Student: The target is a bacterial DUF3842 family protein: MKKIVIIDGQGGRLGKLLVEETRARMPQAHILVIGTNGVATSTMQKAGADQAATGENPVVRGVQDADAVLGPMGIVVSDAILGEVTPVMAQAVGSCRARKFLVPMNSCGVWVAGTQEMGLAGYVKLVVEEAARYLEEEDA

The starting binder is a nanobody, numbered sequentially rather than by an antibody scheme: EVQLVESGGGLVQAGESLRLSCAASGSTSDMYILGWYRQPPGKQREGVAAIFLSGRTSYAESVKGRFAISKANAKNTVYLQMNSLRPEDTAVYYCKVDAGYGEYWGQGTQVTVSS

Co-folded model of the target and the binder:
């Protein structure tokens, strides 16, 4: 059983979409959601997560044994998402063994090259499909 | 929550120009698509122009070369410059934003092009 960690901030909308798409594409996966704040956590939990937690230390602990980490690109950028992503969170996500599958964002002084002509839902589908293919290839 | 305020519509004669504005307020999240749609009288709403996260633009075939979409990031405002207007461009024009908090629509602004 694969462990997928989904991290989001603010209102948790991106994370909610990731949970829903992950459940649809990988119904056997164990989904742990971690919000940078309680609203994000509640939003993602209600979307169908198996476990939910909020805050910095859950991020540090939760990514250690993840098979994949999904979220907005800001989860690897210190002080991203209006400061909701602490340097400790960004370091833990960036340095963990799991492959990161990230939705691009240009906020917080970042510009991402090569983005596609699609909306948030399109990126969510792309990220989850790539994560699923990656995890299926590891099993083969 | 994002609120959209449209302006710039009106009555013009064929061949003239109009510039529509759509100001977005209330959200600082990334806007993945900023677009304009229109609903001609008695027809379904159709896409007109869009800007994507990369800054690349897309246009309906019927408006290519006549309309130009742009945005002012510092003001969270998207514009539609409509040149060489034709009577068939008559419609209610709506802006739409696909952002981290949701998909949002403006109230619509009427554009009427007389022959």
């Amino acid at each position: 059983m694969k462990k997928i960690v989904i991290i989001d901030g603010q209102g948790g909308r991106l994370g909610k979409l990731l949970v829903e798409e992950t459940r649809a594409r990988m119904p056997q996966a164990h989904i742990l959601v971690i919000g940078t704040n309680g609203v994000a956590t509640s939003t993602m939990q209600k979307a169908g997560a198996d476990q939910a937690a909020t805050g910095e230390n859950p991020v540090v602990r939760g990514v250690q044994d993840a098979d994949a980490v999904l979220g907005p690109m800001g989860i690897v950028v210190s002080d991203a998402i209006l400061g909701e992503v602490t340097p400790v969170m960004a370091q833990a996500v960036g340095s963990c063994r799991a492959r990161k599958f990230l939705v691009p964002m240009n906020s917080c002084g970042v510009w991402v090259a090569g983005t596609q002509e699609m909306g948030l839902a399109g990126y969510v589908k792309l990220v989850v499909e790539e994560a699923a293919r990656y995890l299926e290839e590891e099993d083969a | 929550e994002v609120q959209l305020v449209e302006s710039g519509g009106g009555l013009v004669q064929a061949g003239e120009s109009l510039r529509l504005s759509c100001a977005a307020s209330g959200s600082t999240s990334d806007m993945y698509i900023l677009g304009w749609y229109r609903q001609p009288p008695g027809k379904q709403r159709e896409g007109v122009a869009a800007i994507f996260l990369s800054g690349r633009t897309s246009y309906a075939e019927s408006v290519k070369g006549r309309f130009a979409i742009s945005k002012a990031n510092a003001k969270n405002t998207v514009y539609l410059q409509m040149n060489s207007l034709r009577p068939e461009d008559t419609a209610v024009y709506y802006c739409k934003v696909d952002a981290g908090y949701g998909e949002y629509w403006g109230q619509g602004t009427q554009v009427t092009v007389s022959s």

Where do they meet?

Tutor: The binder's CDR1 and CDR2 loops lie along target residues Val103 to Ser107 and Glu117 to Tyr123, while CDR3 reaches target Gln10, Arg13 and Leu120. Every structure and effect on binding here is computed, not measured.

Student: Binder Leu53 rests on target Pro104 and Asn106, and binder Tyr101 hydrogen-bonds to target Gln10. Would Leu53Ser/Tyr101His make binding stronger?

Tutor: No, it is predicted to weaken greatly. No reliable pose emerges. Both side chains shrink, possibly losing packing, but neither can be blamed alone.

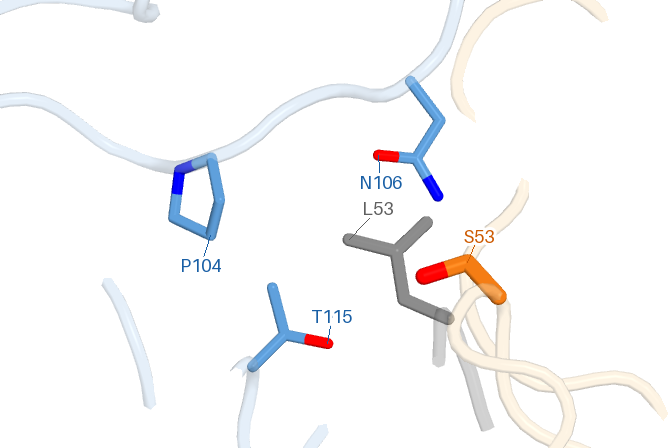
Leu53Ser overlaid on the earlier pose, with the old side chain gray, the new one orange, and target Pro104, Asn106 and Thr115 blue. These views use one predicted model apiece and draw its polar contacts as dashes; some don't hold up in repeat predictions, and the text doesn't count them.

Student: Binder Tyr32 sits among target Val103, Gly119, Leu120 and Tyr123, hydrogen-bonding to Pro104's backbone. Should I expect Tyr32Ile/Tyr101Leu to boost binding?

Tutor: No, expect a steep decline. The binder's placement becomes uncertain, perhaps because two aromatic rings and their hydroxyls disappear together.

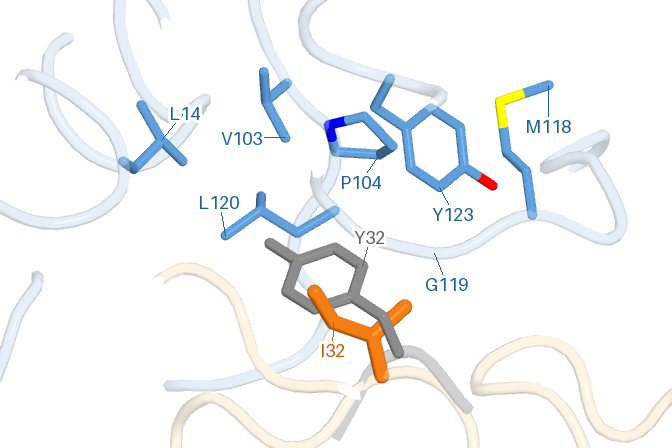
Tyr32Ile overlaid on the earlier pose, near target Val103, Pro104, Leu120 and Tyr123.

Student: Binder Asp30 touches target Met105 and hydrogen-bonds to Asn106 and Ser107. Is Asp30Phe favourable or unfavourable?

Tutor: Strongly unfavourable in this prediction, with no dependable pose. Phenylalanine cannot replace those hydrogen bonds, which this version of the binder may rely on.

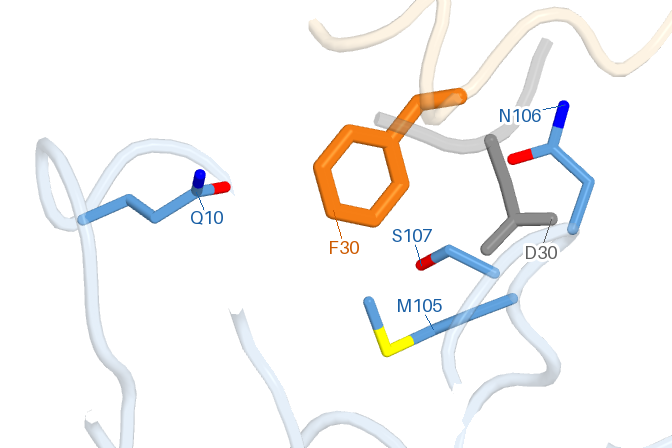
Asp30Phe beside target Met105, Asn106 and Ser107.

Student: Binder Ile33 lies against target Met118 and Gly119. Tighter or looser binding after Ile33Ala/Leu53Ile?

Tutor: Much looser, as modelled, and the docking is unresolved. Alanine may leave a gap, or isoleucine's branching may fit poorly beside target Pro104.

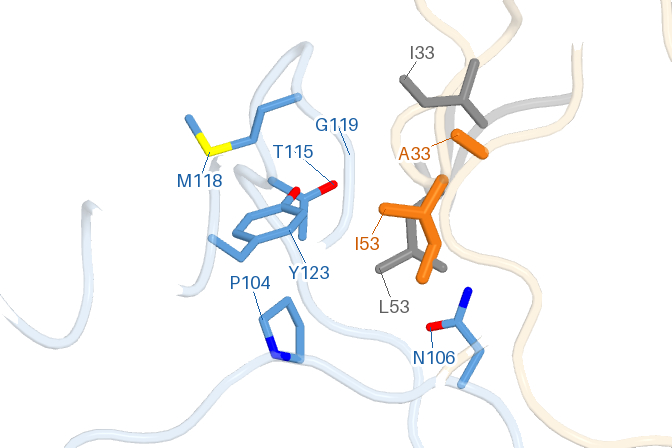
Ile33Ala/Leu53Ile with target Pro104, Asn106, Met118 and Gly119.

Student: Binder Gly100 grazes target Arg13, Leu14 and Leu120. Is Gly100Ala predicted to strengthen or weaken binding?

Tutor: Predicted to strengthen it greatly, so this becomes the running best. Alanine adds only a light touch on target Met105, but binder Phe52 now meets target Met118, and binder Tyr101 contacts and hydrogen-bonds to target Asp8. Being less flexible than glycine, alanine may steady CDR3.

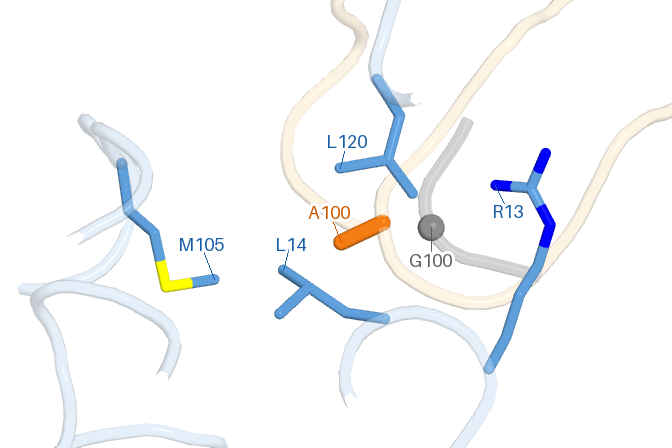
Gly100Ala among target Arg13, Leu14, Met105 and Leu120.

Student: Binder Gly102 just brushes target Arg13. If the binder carried Gly102Glu, would binding get stronger?

Tutor: No, predicted binding falls sharply, leaving no trustworthy pose. Despite the positive charge nearby, the loop may need glycine's small size or flexibility.

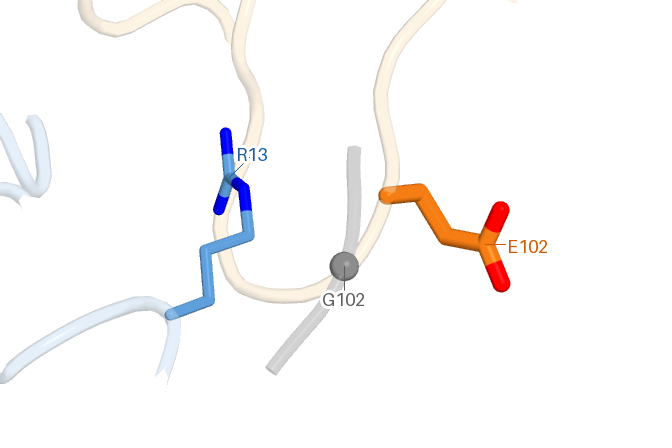
Gly102Glu near target Arg13.

Student: Should I expect a boost from Tyr32His, replacing the ring that hydrogen-bonds to target Pro104?

Tutor: No, expect a large decline. The binder has no clear placement; histidine is probably too short for that bond and too polar for its neighbours.

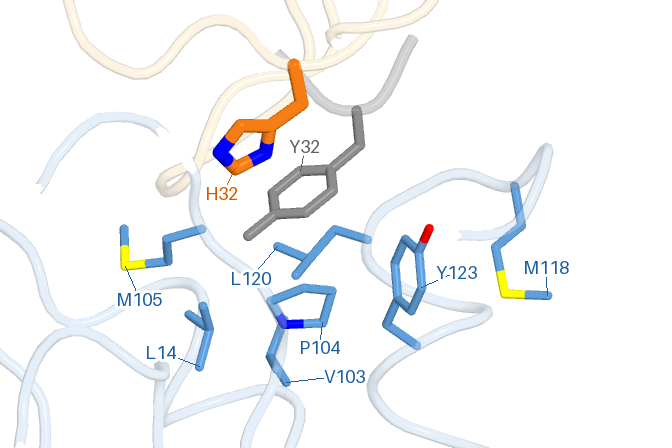
Tyr32His overlaid on the earlier pose, near target Val103, Pro104 and Tyr123.

Student: Binder Asp30 still hydrogen-bonds to target Asn106 and Ser107, while binder Thr57 skims target Glu117. Is Asp30Phe/Thr57Leu favourable or unfavourable?

Tutor: Favourable, by prediction, and both join Ala100 in the running best. Phe30 nestles against target Ile81, Leu82, Met105 and Ser107, a largely hydrophobic patch, while Leu57 makes no lasting contact. Since Asp30Phe fares badly in the starting binder, its fit may depend on Ala100, Leu57 or both.

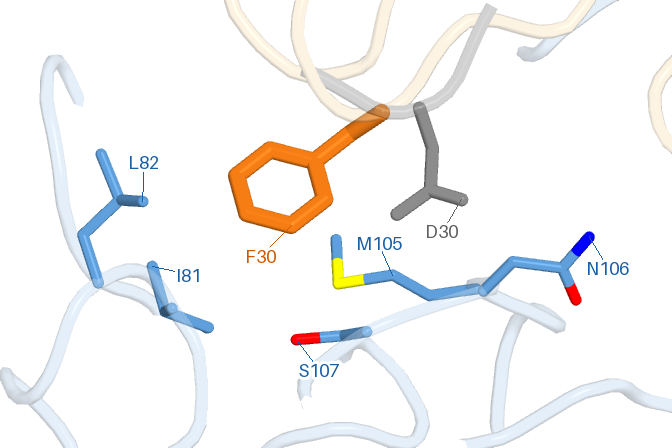
Asp30Phe with target Ile81, Leu82, Met105 and Ser107.

Student: Binder Tyr32 and Leu53 both touch target Pro104, and the leucine also meets target Asn106 and Thr115. Tighter or looser after Tyr32Lys/Leu53Phe?

Tutor: Far looser, in the prediction, without a credible pose. Lysine may bring charge into hydrophobic surroundings, and phenylalanine may crowd its site.

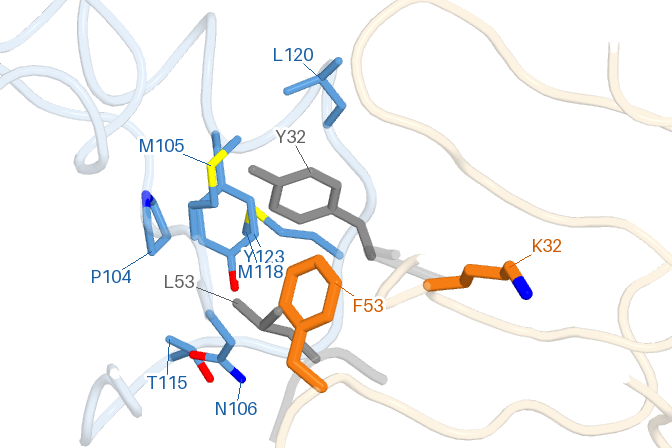
Tyr32Lys/Leu53Phe overlaid on the earlier pose, near target Pro104, Asn106, Leu120 and Tyr123.

Student: Binder Ile33 contacts target Met118 and Gly119, and binder Gly102 grazes target Arg13. Does Ile33Leu/Gly102Glu strengthen or weaken binding?

Tutor: It is predicted to weaken it. Leu33 loses Met118 and scarcely reaches Gly119, while Glu102 forms no salt bridge with Arg13. The lost packing plausibly contributes.

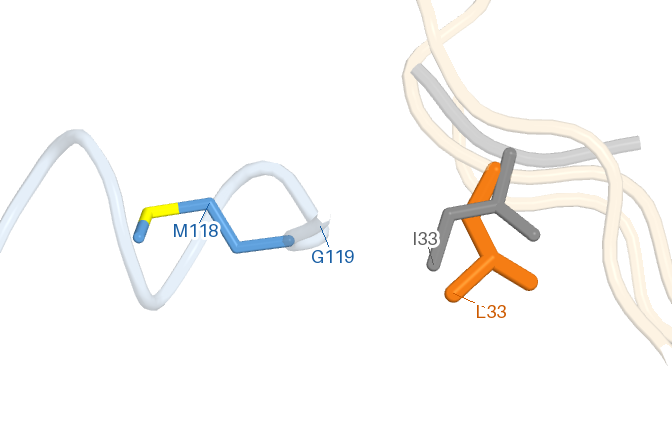
Ile33Leu beside target Met118 and Gly119.

Student: Binder Tyr32 hydrogen-bonds to target Pro104, and binder Ser54 lightly touches target Trp111 and Thr115. Would Tyr32Phe/Ser54Asn bind more strongly?

Tutor: No, computed binding is much weaker. Phe32 keeps most ring contacts but loses Pro104. Asn54 gains hydrogen bonds to target Trp111 and the Val112 backbone. The missing hydroxyl is a likely cost, though Asn54 could also hurt.

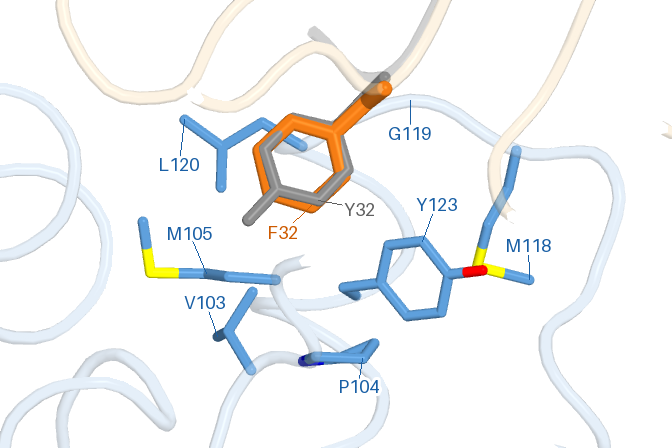
Tyr32Phe among target Val103, Pro104, Leu120 and Tyr123.

Student: Binder Leu34 has no consistent target contact, and Gly102 sits just within reach of target Arg13. Should I expect Leu34Val/Gly102Glu to boost binding?

Tutor: No, expect a heavy decline, with the pose in doubt. Glu102 is the likelier cause, given its result alone.

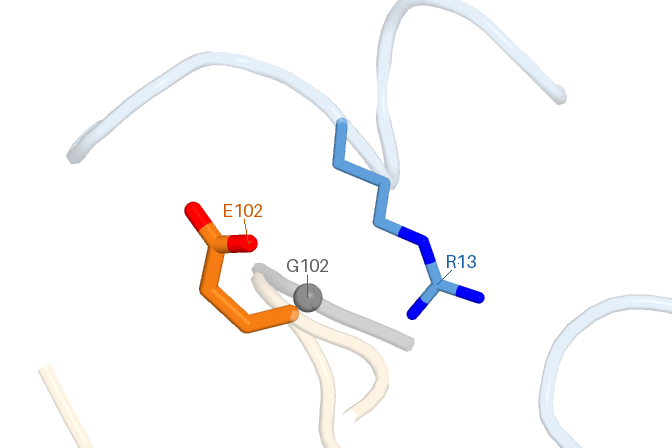
Gly102Glu with target Arg13.

Student: Is Ser54Leu, at the fringe of target Trp111 and Thr115, favourable or unfavourable?

Tutor: Predicted to be very unfavourable. Yet Leu54 presses against target Asn106, Trp111 and Val112, and binder Leu53 gains target Tyr123. The contacts do not explain this result.

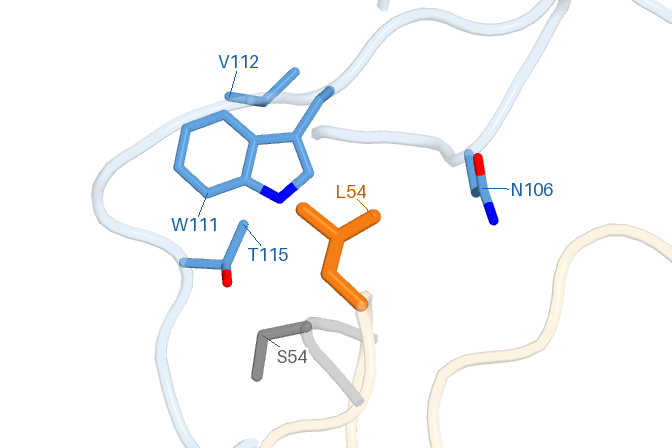
Ser54Leu near target Asn106, Trp111, Val112 and Thr115.

Student: Neither Thr28 nor Leu34 of the binder steadily touches the target. Tighter or looser after Thr28Ile/Leu34Val?

Tutor: Tighter, as computed, and both enter the running best. Neither new residue makes steady contact either, so the reason is unclear; they may adjust CDR1's shape.

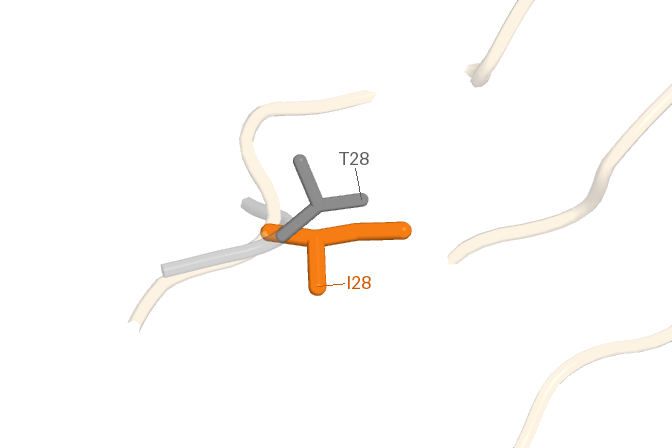
Thr28Ile, with no target residue close enough to draw.

Student: Binder Phe30 covers target Ile81, Leu82, Met105 and Ser107; binder Leu53 meets target Pro104, Asn106 and Thr115. Is Phe30Ile/Leu53Asp predicted to strengthen or weaken binding?

Tutor: Predicted to weaken it severely. Ile30 keeps only Met105, and Asp53 only Asn106, without the former backbone hydrogen bond. Binder Tyr101 also loses target Ile81. Reduced hydrophobic packing is the probable cause.

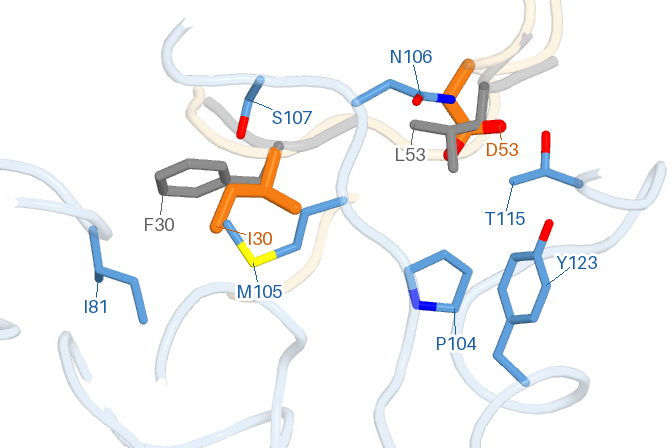
Phe30Ile/Leu53Asp with target Ile81, Pro104, Met105 and Asn106.

Student: Binder Ser29 brushes target Leu82. Would Ser29Asp make binding stronger?

Tutor: No, modelled binding drops steeply. Asp29 has no stable contact, and binder Phe30 trades target Met105 for Asn106. The added charge may shift the loop.

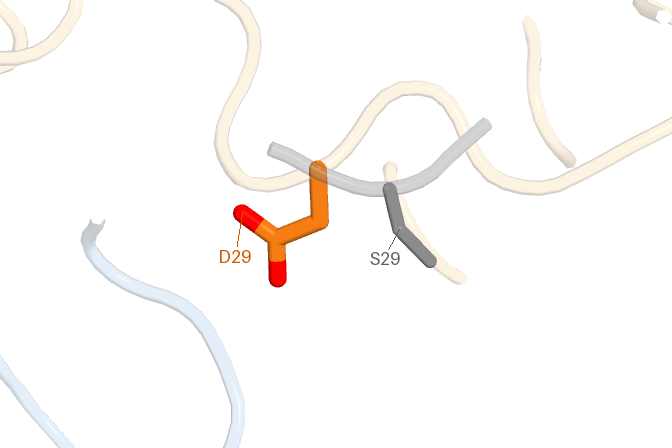
Ser29Asp, with the old binder overlaid on the new pose and no target residue close enough to draw.

Student: Binder Phe30 rests on the target's Met105 patch, and binder Tyr32 bonds to target Pro104. Should I expect a boost from Phe30Leu/Tyr32Phe?

Tutor: No, expect a major decline. No convincing pose remains, perhaps because one position loses its ring and the other its hydroxyl.

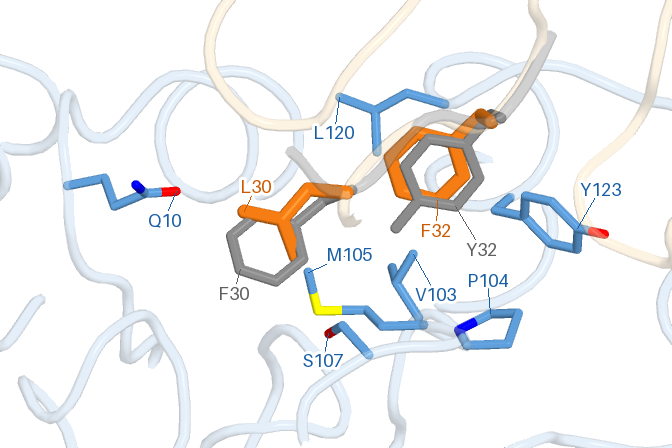
Phe30Leu/Tyr32Phe near target Pro104, Met105, Ser107 and Tyr123.

Student: Which design is best overall?

Tutor: Thr28Ile/Asp30Phe/Leu34Val/Thr57Leu/Gly100Ala, with a confidently modelled interface and far better predicted binding than the start: EVQLVESGGGLVQAGESLRLSCAASGSISFMYIVGWYRQPPGKQREGVAAIFLSGRLSYAESVKGRFAISKANAKNTVYLQMNSLRPEDTAVYYCKVDAAYGEYWGQGTQVTVSS

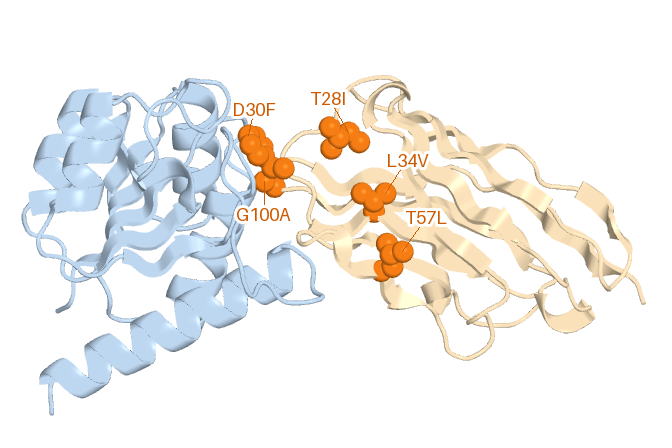
The final complex, with the target pale blue, the binder pale orange and the mutated side chains as orange spheres.

Student: What does this target want from a binder?

Tutor: The predictions favour closely fitted hydrophobic side chains with polar anchors. In CDR1, that means Tyr32, with its ring against target Leu120 and Tyr123 and its hydrogen bond to Pro104; Ile33 on target Met118; and, alongside binder Ala100 and Leu57, Phe30 on target Ile81, Leu82 and Met105. Binder Ile28 and Val34 help as a pair, apparently indirectly.

In CDR2, they favour Leu53 against target Pro104 and Asn106, and a small Ser54. In CDR3, they favour Ala100, with Tyr101 reaching target Asp8. Salt bridges from binder Arg56 to target Glu117 and binder Asp98 to target Arg13 persist, though no trial tests them.

They argue against replacing binder Tyr32 or Leu53, putting acidic residues at binder positions 29 or 102, and enlarging position 54, even when that adds contacts.